# Substitutions in a nanobody directed at a phospholipid transport protein

The target was the phospholipid transport system transporter-binding protein of Nitrosomonas halophila, possibly a single domain of it.

Target sequence: MTDGLENSVSVADDQLIVDGPILFENVMRVMQAGVVRIGGRRLEVDFTHVTEVDSSAVSMLLEWLRTAQAKGCQLRLVNLPENLRSLIKLYDVVDLLPLDDRNPS

Starting nanobody sequence: QVQLVETGGGLVQPGGSLKLSCAASGSLSSFALTGWYRQAPGKQRELVATMLRDIPMFSEDSVKGRFTISRDNAKNTVYLQMNSLKPEDTAVYYCNALRAGHSYGDYWGQGTQVTVSS

Folding the sequences together gives this model.
């Protein structure tokens, strides 16, 4: 597994794009990248290019939610992969997270 | 309405162990995330370990094998077992619980001091 671009996070204005796996061994880096970006009025996090997840990703999402609530940032999570959605349901936190089930335009 | 009370802190020699407890005044089953944070003098509060429902998720030290989070639902208590303690582990340790569902709540204890020194 290459380390370079698989864990990268890309930014435009109010958007954060997560690329590559979110697994126990790298989740702290991905979490911190999101935390430092939660500070404006809103942030949309796009998971389209996420390749693998485990349950540590759910903890990361909840940490981002806590940060966003503390800073008054409107957080939106879009294009979550199916296995992450399944973990969110398994841990019964669907109602906590700002999930957008709508298809992109 | 939820109170979290940490106990088990104290002074310990390097290499020693402590087990922190966090007793909740309500049922732990109502929380999506429980965990431990710490804040050393002059530093920002940092995450130590989290537990998603009944499953420990991650911490830097659990990856390295020194700290373990667990809980006892019958006692409504979350634990942090800390082994091989070092002076840099000196901090106030805070318990945190995040409520799921329509009754959102982010609850924190008052903290317990851990000091690692000879």
């Amino acid at each position: 597994m290459t380390d370079g671009l698989e864990n990268s996070v890309s930014v435009a204005d109010d958007q954060l794009i997560v690329d590559g796996p979110i697994l126990f061994e790298n989740v702290m880096r991905v979490m911190q990248a999101g935390v430092v970006r939660i500070g404006g009025r809103r942030l949309e996090v796009d998971f389209t290019h996420v390749t693998e997840v485990d349950s540590s990703a759910v903890s990361m999402l909840l940490e981002w939610l806590r940060t966003a609530q503390a800073k008054g940032c409107q957080l939106r999570l879009v294009n979550l992969p199916e296995n992450l959605r399944s973990l969110i349901k398994l841990y019964d936190v669907v109602d906590l997270l700002p999930l957008d089930d709508r298809n992109p335009s | 309405q939820v109170q979290l009370v940490e106990t088990g802190g104290g002074l310990v020699q390097p290499g020693g162990s402590l087990k922190l407890s966090c007793a909740a005044s309500g049922s732990l089953s109502s929380f999506a995330l429980t965990g431990w944070y710490r804040q050393a003098p002059g530093k920002q509060r940092e995450l130590v370990a989290t537990m998603l429902r009944d499953i420990p998720m991650f911490s830097e030290d659990s990856v390295k094998g020194r700290f373990t989070i667990s809980r006892d639902n019958a006692k409504n208590t979350v634990y942090l077992q800390m082994n091989s303690l070092k002076p840099e582990d000196t901090a106030v340790y805070y318990c945190n619980a995040l409520r799921a569902g329509h009754s959102y709540g982010d609850y924190w204890g008052q903290g317990t001091q851990v000091t690692v020194s000879s």

The site was mostly helical. It offered nonpolar side chains (including V27, M28, V58, L62, L65, Y91 and L96), a group of serines (S55, S56 and S59) and polar or charged residues (E63, R66 and Q69), with F24 and D92 in loops. Residues were numbered sequentially along each chain, not by an antibody scheme.

All structures and binding outcomes were computed, and none was measured. The starting nanobody, which reached the site through its three CDRs and framework residue Y37, served as the initial best design so far.

## 1. N96V and Y104I

The first candidate combined N96V and Y104I in CDR3 and was predicted to destabilize the complex greatly. Binder N96 had hydrogen-bonded to target R66, and Y104 had rested against target Q69 and L96. Valine cannot form that side-chain bond, and isoleucine has a shorter reach than tyrosine. No reliable binding arrangement emerged, so either change could have been responsible.

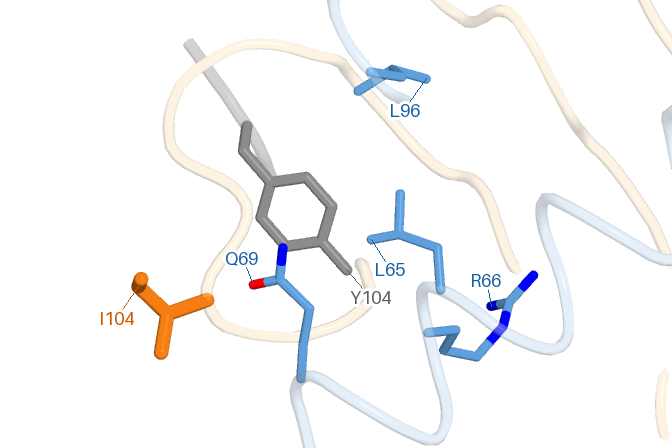
Y104I overlaid on the earlier pose near target L65, R66, Q69 and L96, with the old side chain gray, the new one orange and target residues blue. In every panel, a dashed line is a polar contact in that particular model; the text counts only contacts that most of the models share.

## 2. M57K and Y104H

Pairing M57K in CDR2 with Y104H in CDR3 was computed to be unfavorable. Binder M57 had lain across target S55, S56 and S59, while Y104 had covered Q69 and L96. Both replacements were more polar and may have been costlier to remove from water, although the model was too uncertain to show their contacts.

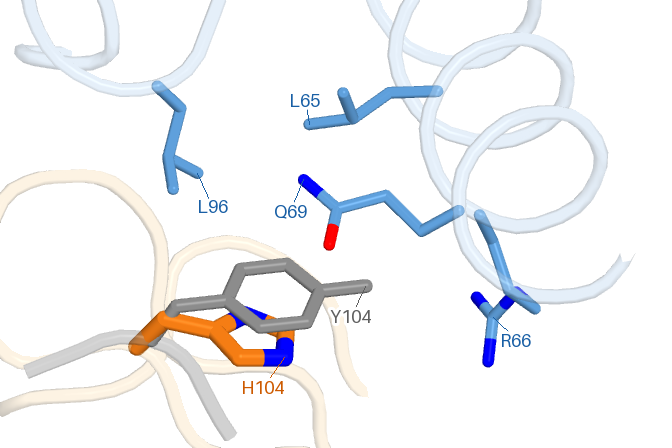
Y104H overlaid on the earlier pose beside target L65, R66, Q69 and L96.

## 3. L33V and L52R

L33V in CDR1 with L52R in CDR2 was computed to be highly unfavorable. Binder L33 had packed against target L62, and L52 against V58 and Y91. The candidate could not be placed with confidence. Shortening one leucine and charging the other plausibly spoiled the fit to this nonpolar surface.

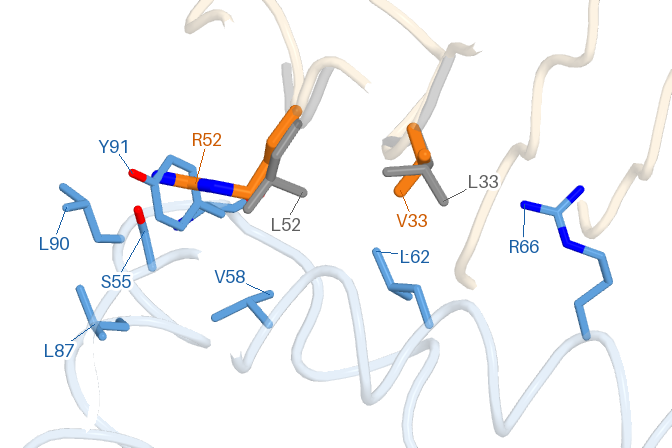
L52R and L33V overlaid on the earlier pose near target V58, L62 and Y91.

## 4. G101V and H102R

The adjacent CDR3 substitutions G101V and H102R were predicted to stabilize the complex, and this candidate became the best design so far. Binder G101 had only grazed target D95 and L96, whereas valine supplied a side chain that packed against D92. H102 had made no steady contact, and R102 merely brushed target L96.

Elsewhere, binder L47 gained contact with target M28, and Y104 with L65. The benefit may have come from this broader packing, but it could not be assigned to either substitution.

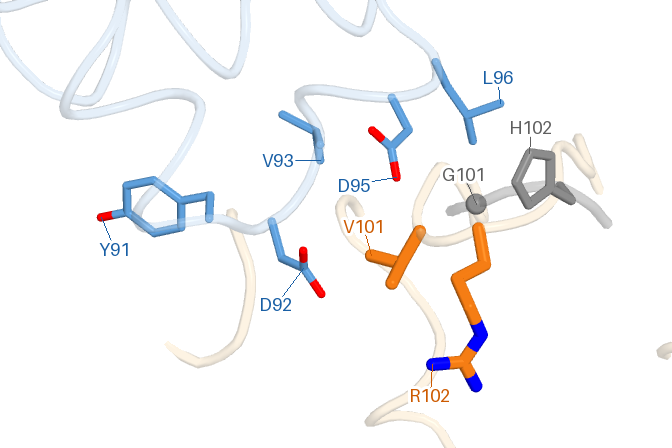
G101V and H102R near target D92, D95 and L96.

## 5. F58P and Y104L

F58P in CDR2 together with Y104L in CDR3 was computed to be favorable, and both were carried forward. Binder F58 had touched target V27, M28 and S59; the compact proline kept V27 and met F24 and S56 instead. L104 retained the tyrosine's contacts with target L65 and Q69 and added R66, whose long aliphatic stem can support a leucine.

Binder L52 also gained target S55, and E60 gained M28, although V101 left D92. The smaller side chains may together have let the surfaces settle more closely.

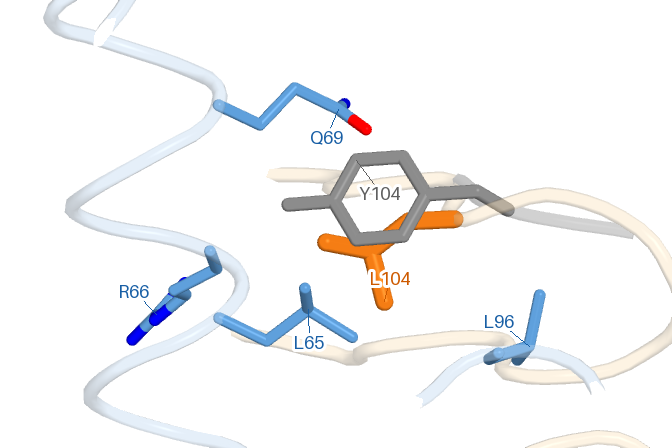
Y104L beside target L65, R66, Q69 and L96.

## 6. L33R and S103T

A large destabilization was predicted for L33R in CDR1 combined with S103T in CDR3. Binder L33 had packed against target S59 and L62, while S103 had scarcely reached L96. Arginine introduced length and charge, and threonine added a methyl group, but without a dependable model of the complex the contacts did not explain the result.

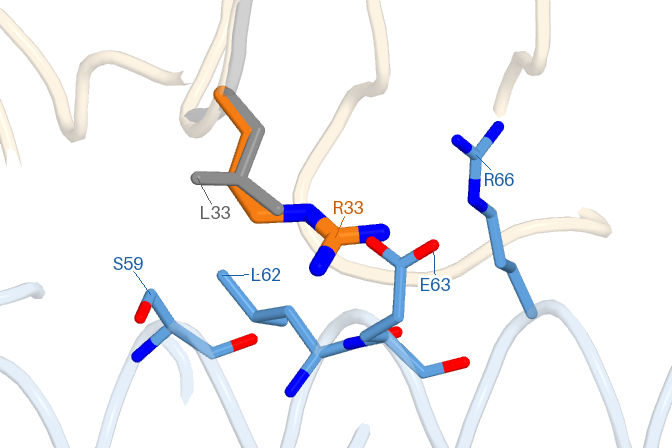
L33R overlaid on the earlier pose near target S59, L62, E63 and R66.

## 7. L52Y and R53I

The CDR2 pair L52Y and R53I was computed to be strongly unfavorable. Binder L52 had fitted against target S55, V58 and Y91, and R53 had both packed on Y91 and hydrogen-bonded to its backbone. The new placement was uncertain. Tyrosine may have been too bulky for the leucine's space, and an isoleucine side chain cannot donate a hydrogen bond.

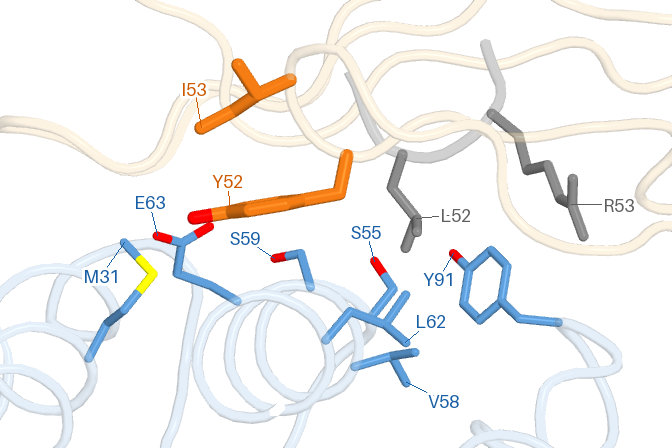
L52Y and R53I near target S55, V58, S59 and Y91.

## 8. P56K and D106Y

Introducing P56K in CDR2 and D106Y in CDR3 was predicted to destabilize the complex severely. Binder position 56 only skimmed target F24, before and after. D106 had formed a salt bridge with target R66, whereas Y106 packed against L65, R66 and Q69 and hydrogen-bonded to the backbone of L62 and R66.

Despite these new contacts, R66 lost its salt bridge, its hydrogen bond from binder N96 and its packing with L98. Those losses may have outweighed the gains, and removing the proline may also have loosened CDR2.

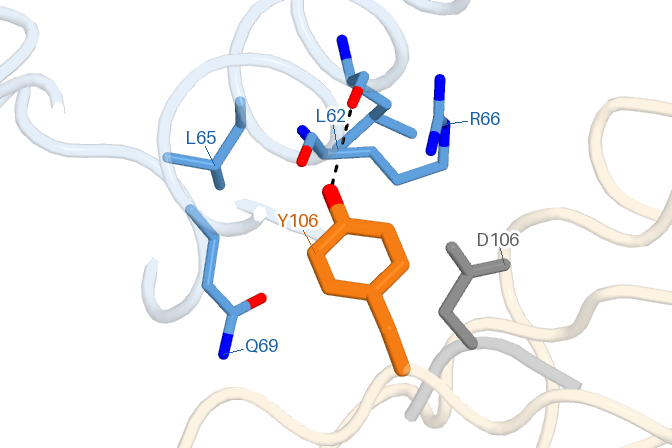
D106Y beside target L62, L65, R66 and Q69.

## 9. L52D and M57Y

The candidate with L52D and M57Y, both in CDR2, was computed to be very unfavorable. Binder L52 had contacted target S55, V58 and Y91, and M57 had contacted S56 and S59. No trustworthy pose was found. Aspartate would put a short, charged group against a largely nonpolar patch, while a rigid tyrosine might follow the serine surface less readily than methionine.

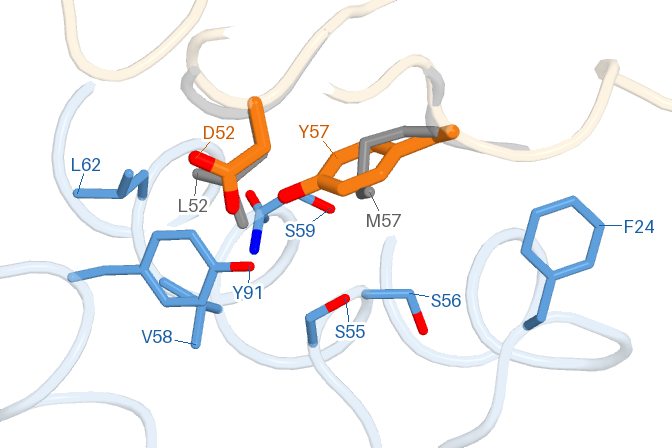
M57Y and L52D overlaid on the earlier pose near target S55, S56, V58, S59 and Y91.

## 10. L52W and A100L

L52W in CDR2 and A100L in CDR3 were together predicted to cause a large loss of stability. Both enlarged a side chain facing the target: L52 had sat against S55, V58 and Y91, and A100 had lightly touched L62, D92, V93 and L96. The binding arrangement was again unresolved, and crowding was a plausible cause. Position 52 had now fared badly with charged and aromatic residues alike, though always alongside a second substitution.

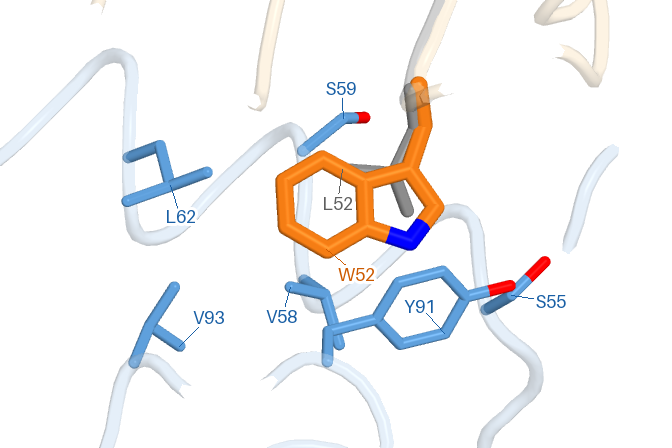
L52W overlaid on the earlier pose near target S55, V58, L62 and Y91.

## 11. A32L and L33R

The CDR1 substitutions A32L and L33R were computed to be favorable, giving a new best design so far. Binder A32 had barely reached target L62, whereas L32 packed against it. R33 kept the former leucine's contact with L62, hydrogen-bonded to target S59 and formed a salt bridge with E63, despite lying near the like charge of R66.

Binder Y37 gained packing with target R66, and L47 with E63. The N96–R66 hydrogen bond was lost, as were the contacts of binder E60 with M28 and L98 with L62. Because L33R had also appeared in candidate 6, its effect seemed to depend on the accompanying substitution; L32 may have supplied nonpolar cover that complemented the arginine.

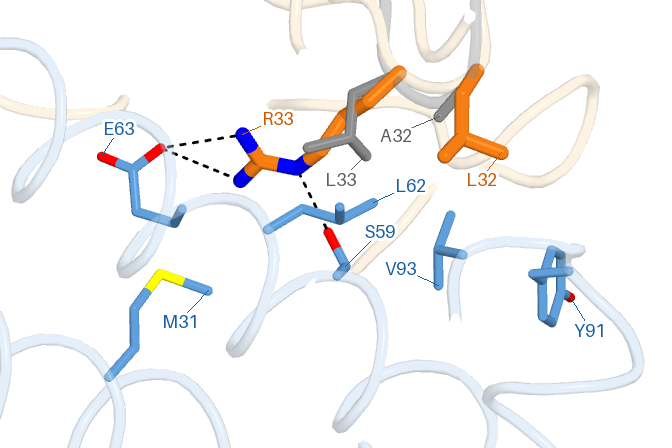
L33R and A32L near target S59, L62, E63 and V93.

## 12. P58I and L104W

Combining P58I in CDR2 with L104W in CDR3 was predicted to destabilize the complex substantially. Binder P58 had packed against target F24 and V27, but isoleucine only grazed F24, D54 and S55. W104 kept the leucine's packing with target L65 and R66 and still hydrogen-bonded to Q69.

The nanobody shifted, however. Although CDR2 gained contacts with target S55, Y91 and D92, binder R33 lost L62, and Y37 lost both its packing and its hydrogen bond with E63. The larger side chains may have displaced these central interactions.

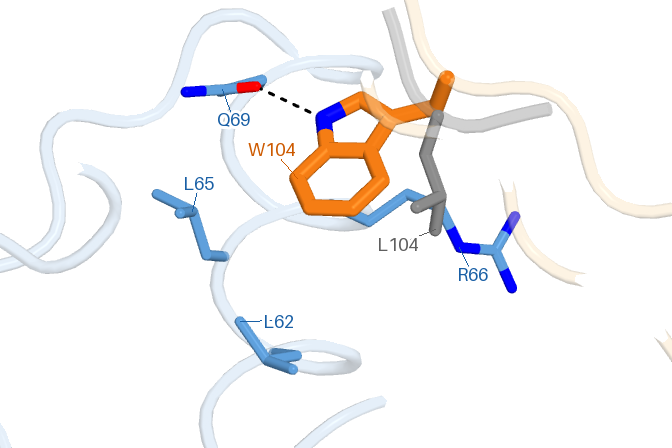
L104W beside target L62, L65, R66 and Q69, with the old binder overlaid on the new pose.

## 13. P58F and R102K

Restoring phenylalanine in CDR2 through P58F, along with R102K in CDR3, was computed to be unfavorable. The binder's packing against target F24 and V27 gave way to a faint contact with M28. Position 102 stayed positively charged and marginal to target L96. Binder L47 exchanged target E63 for M28, and L52 exchanged S55 for S59. Loss of the proline's fit was the likelier cause, though it was not tested alone.

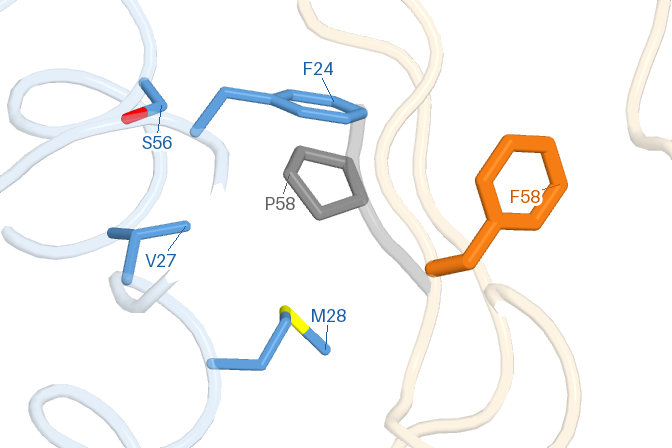
P58F near target F24, V27, M28 and S56.

## 14. P58Y and S103G

P58Y in CDR2 with S103G in CDR3 was predicted to destabilize the complex. Like phenylalanine, Y58 gave up target F24 and V27 and hardly touched M28, while position 103 remained peripheral to target L96. Binder L47 and L52 changed partners as in candidate 13, and L104 lost its packing with Q69. The repeated pattern suggested that proline suited this corner better than an aromatic ring.

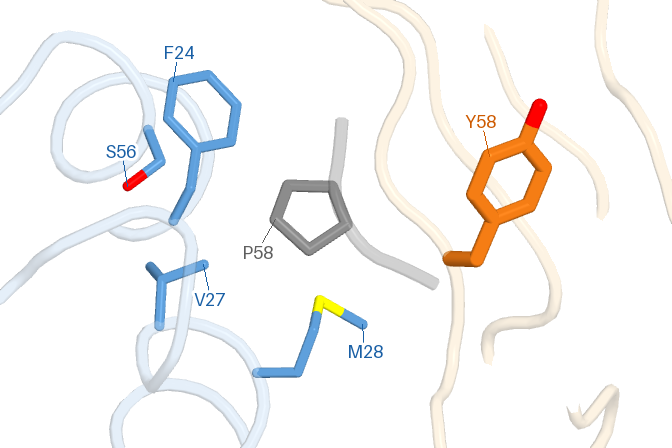
P58Y near target F24, V27, M28 and S56.

## 15. R33K and D106N

The outcome for R33K in CDR1 plus D106N in CDR3 was computed to be unfavorable. Binder R33 and D106 had formed salt bridges with target E63 and R66, respectively. The candidate adopted a different pose, in which K33 hydrogen-bonded to the backbone of D92 and packed against V93, while N106 met Y91 and hydrogen-bonded to D92. Lysine offers fewer hydrogen-bonding directions than arginine, and asparagine lacks aspartate's charge, so the original pair may have helped orient the nanobody.

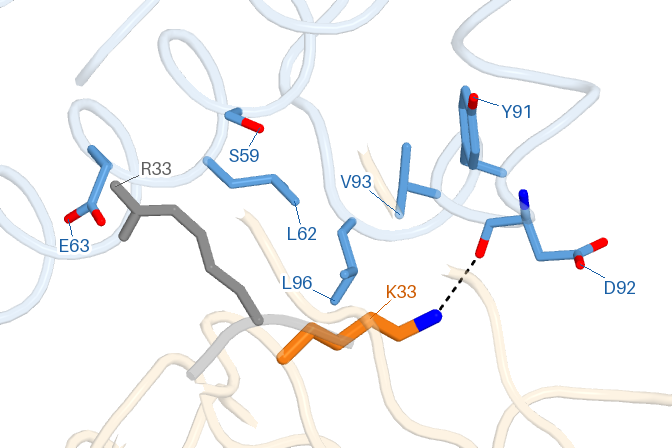
R33K with target S59, L62, E63, D92 and V93.

## 16. A100G and S103T

A100G and S103T, both in CDR3, were predicted to stabilize the complex and were incorporated into the best design so far. Binder A100 had grazed target V93 and L96, and glycine grazed only L96. T103 touched L96 as lightly as serine had.

Binder L104 gained packing against target L96 while losing it against Q69, and L32 left L62. The effect was probably indirect, perhaps a change in loop shape that reseated L104. S103T had also been part of candidate 6, so neither outcome could be attributed to it alone.

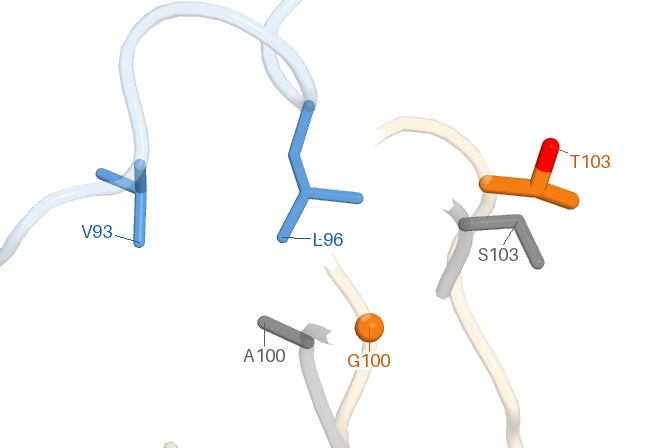
A100G and S103T near target V93 and L96.

## 17. P56E and S59F

The CDR2 substitutions P56E and S59F were computed to be about neutral and were not retained. Before and after, binder position 56 barely met target F24, and binder position 59 barely met M28. Binder P58 gained a contact with M28. Both substituted positions lay at the rim, where added charge or bulk probably had little to act on.

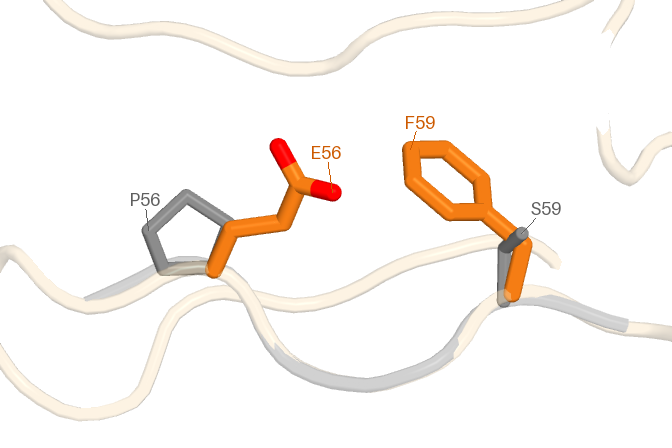
P56E and S59F, with no target residue close enough to be drawn.

## 18. L98K and L104A

L98K with L104A in CDR3 was predicted to destabilize the complex sharply. Binder L98 had packed against target L62 and R66. L104 had covered target L65, R66 and L96, with its backbone hydrogen-bonded to Q69. The candidate yielded no credible pose. Lysine would bring a positive charge close to R66, and alanine would remove most of the leucine's packing surface; either could have contributed.

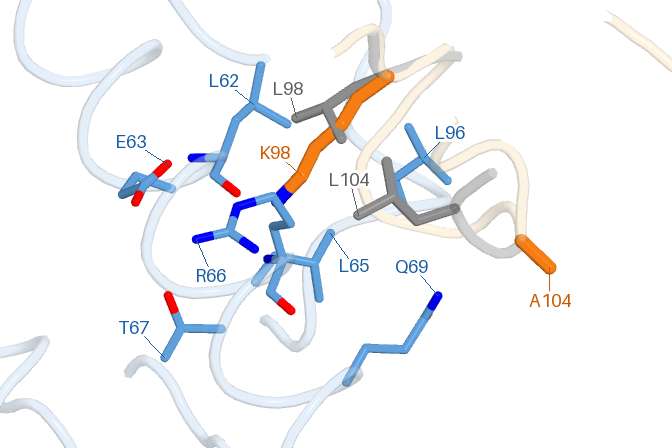
L104A and L98K overlaid on the earlier pose near target L62, L65, R66, Q69 and L96.

## The final design and the target's preferences

Candidate 16 was the best overall, carrying A32L, L33R, F58P, A100G, G101V, H102R, S103T and Y104L. Its interface was modelled with confidence, and it was predicted to form a far more stable complex than the starting nanobody.

Final nanobody sequence: QVQLVETGGGLVQPGGSLKLSCAASGSLSSFLRTGWYRQAPGKQRELVATMLRDIPMPSEDSVKGRFTISRDNAKNTVYLQMNSLKPEDTAVYYCNALRGVRTLGDYWGQGTQVTVSS

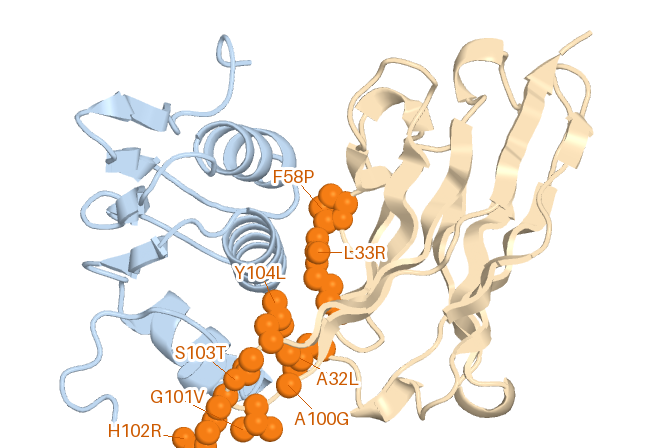
The whole final complex, with the target pale blue, the binder pale orange and side chains that differ from the start as orange spheres.

The predictions favored medium-sized nonpolar side chains over much of the site: binder L52 against target V58 and Y91, L98 against L62 and R66, and L104 against L65, R66 and L96. They also favored a compact P58 against target F24 and V27, with a flexible M57 over S56 and S59.

Polar contacts complemented this packing. Binder R33, introduced with L32, engaged target S59 and E63; Y37 hydrogen-bonded to E63, and R53 to the backbone of Y91. Binder D106 lay against R66, and both candidates that removed its charge were computed to be unfavorable, although the final model showed packing there without a clear salt bridge.

The predictions argued against charged or aromatic residues at binder position 52, larger residues at 58, lysine at 98, and much smaller or bulkier residues at 104. Because every candidate carried two substitutions, these preferences remained inferences from combinations.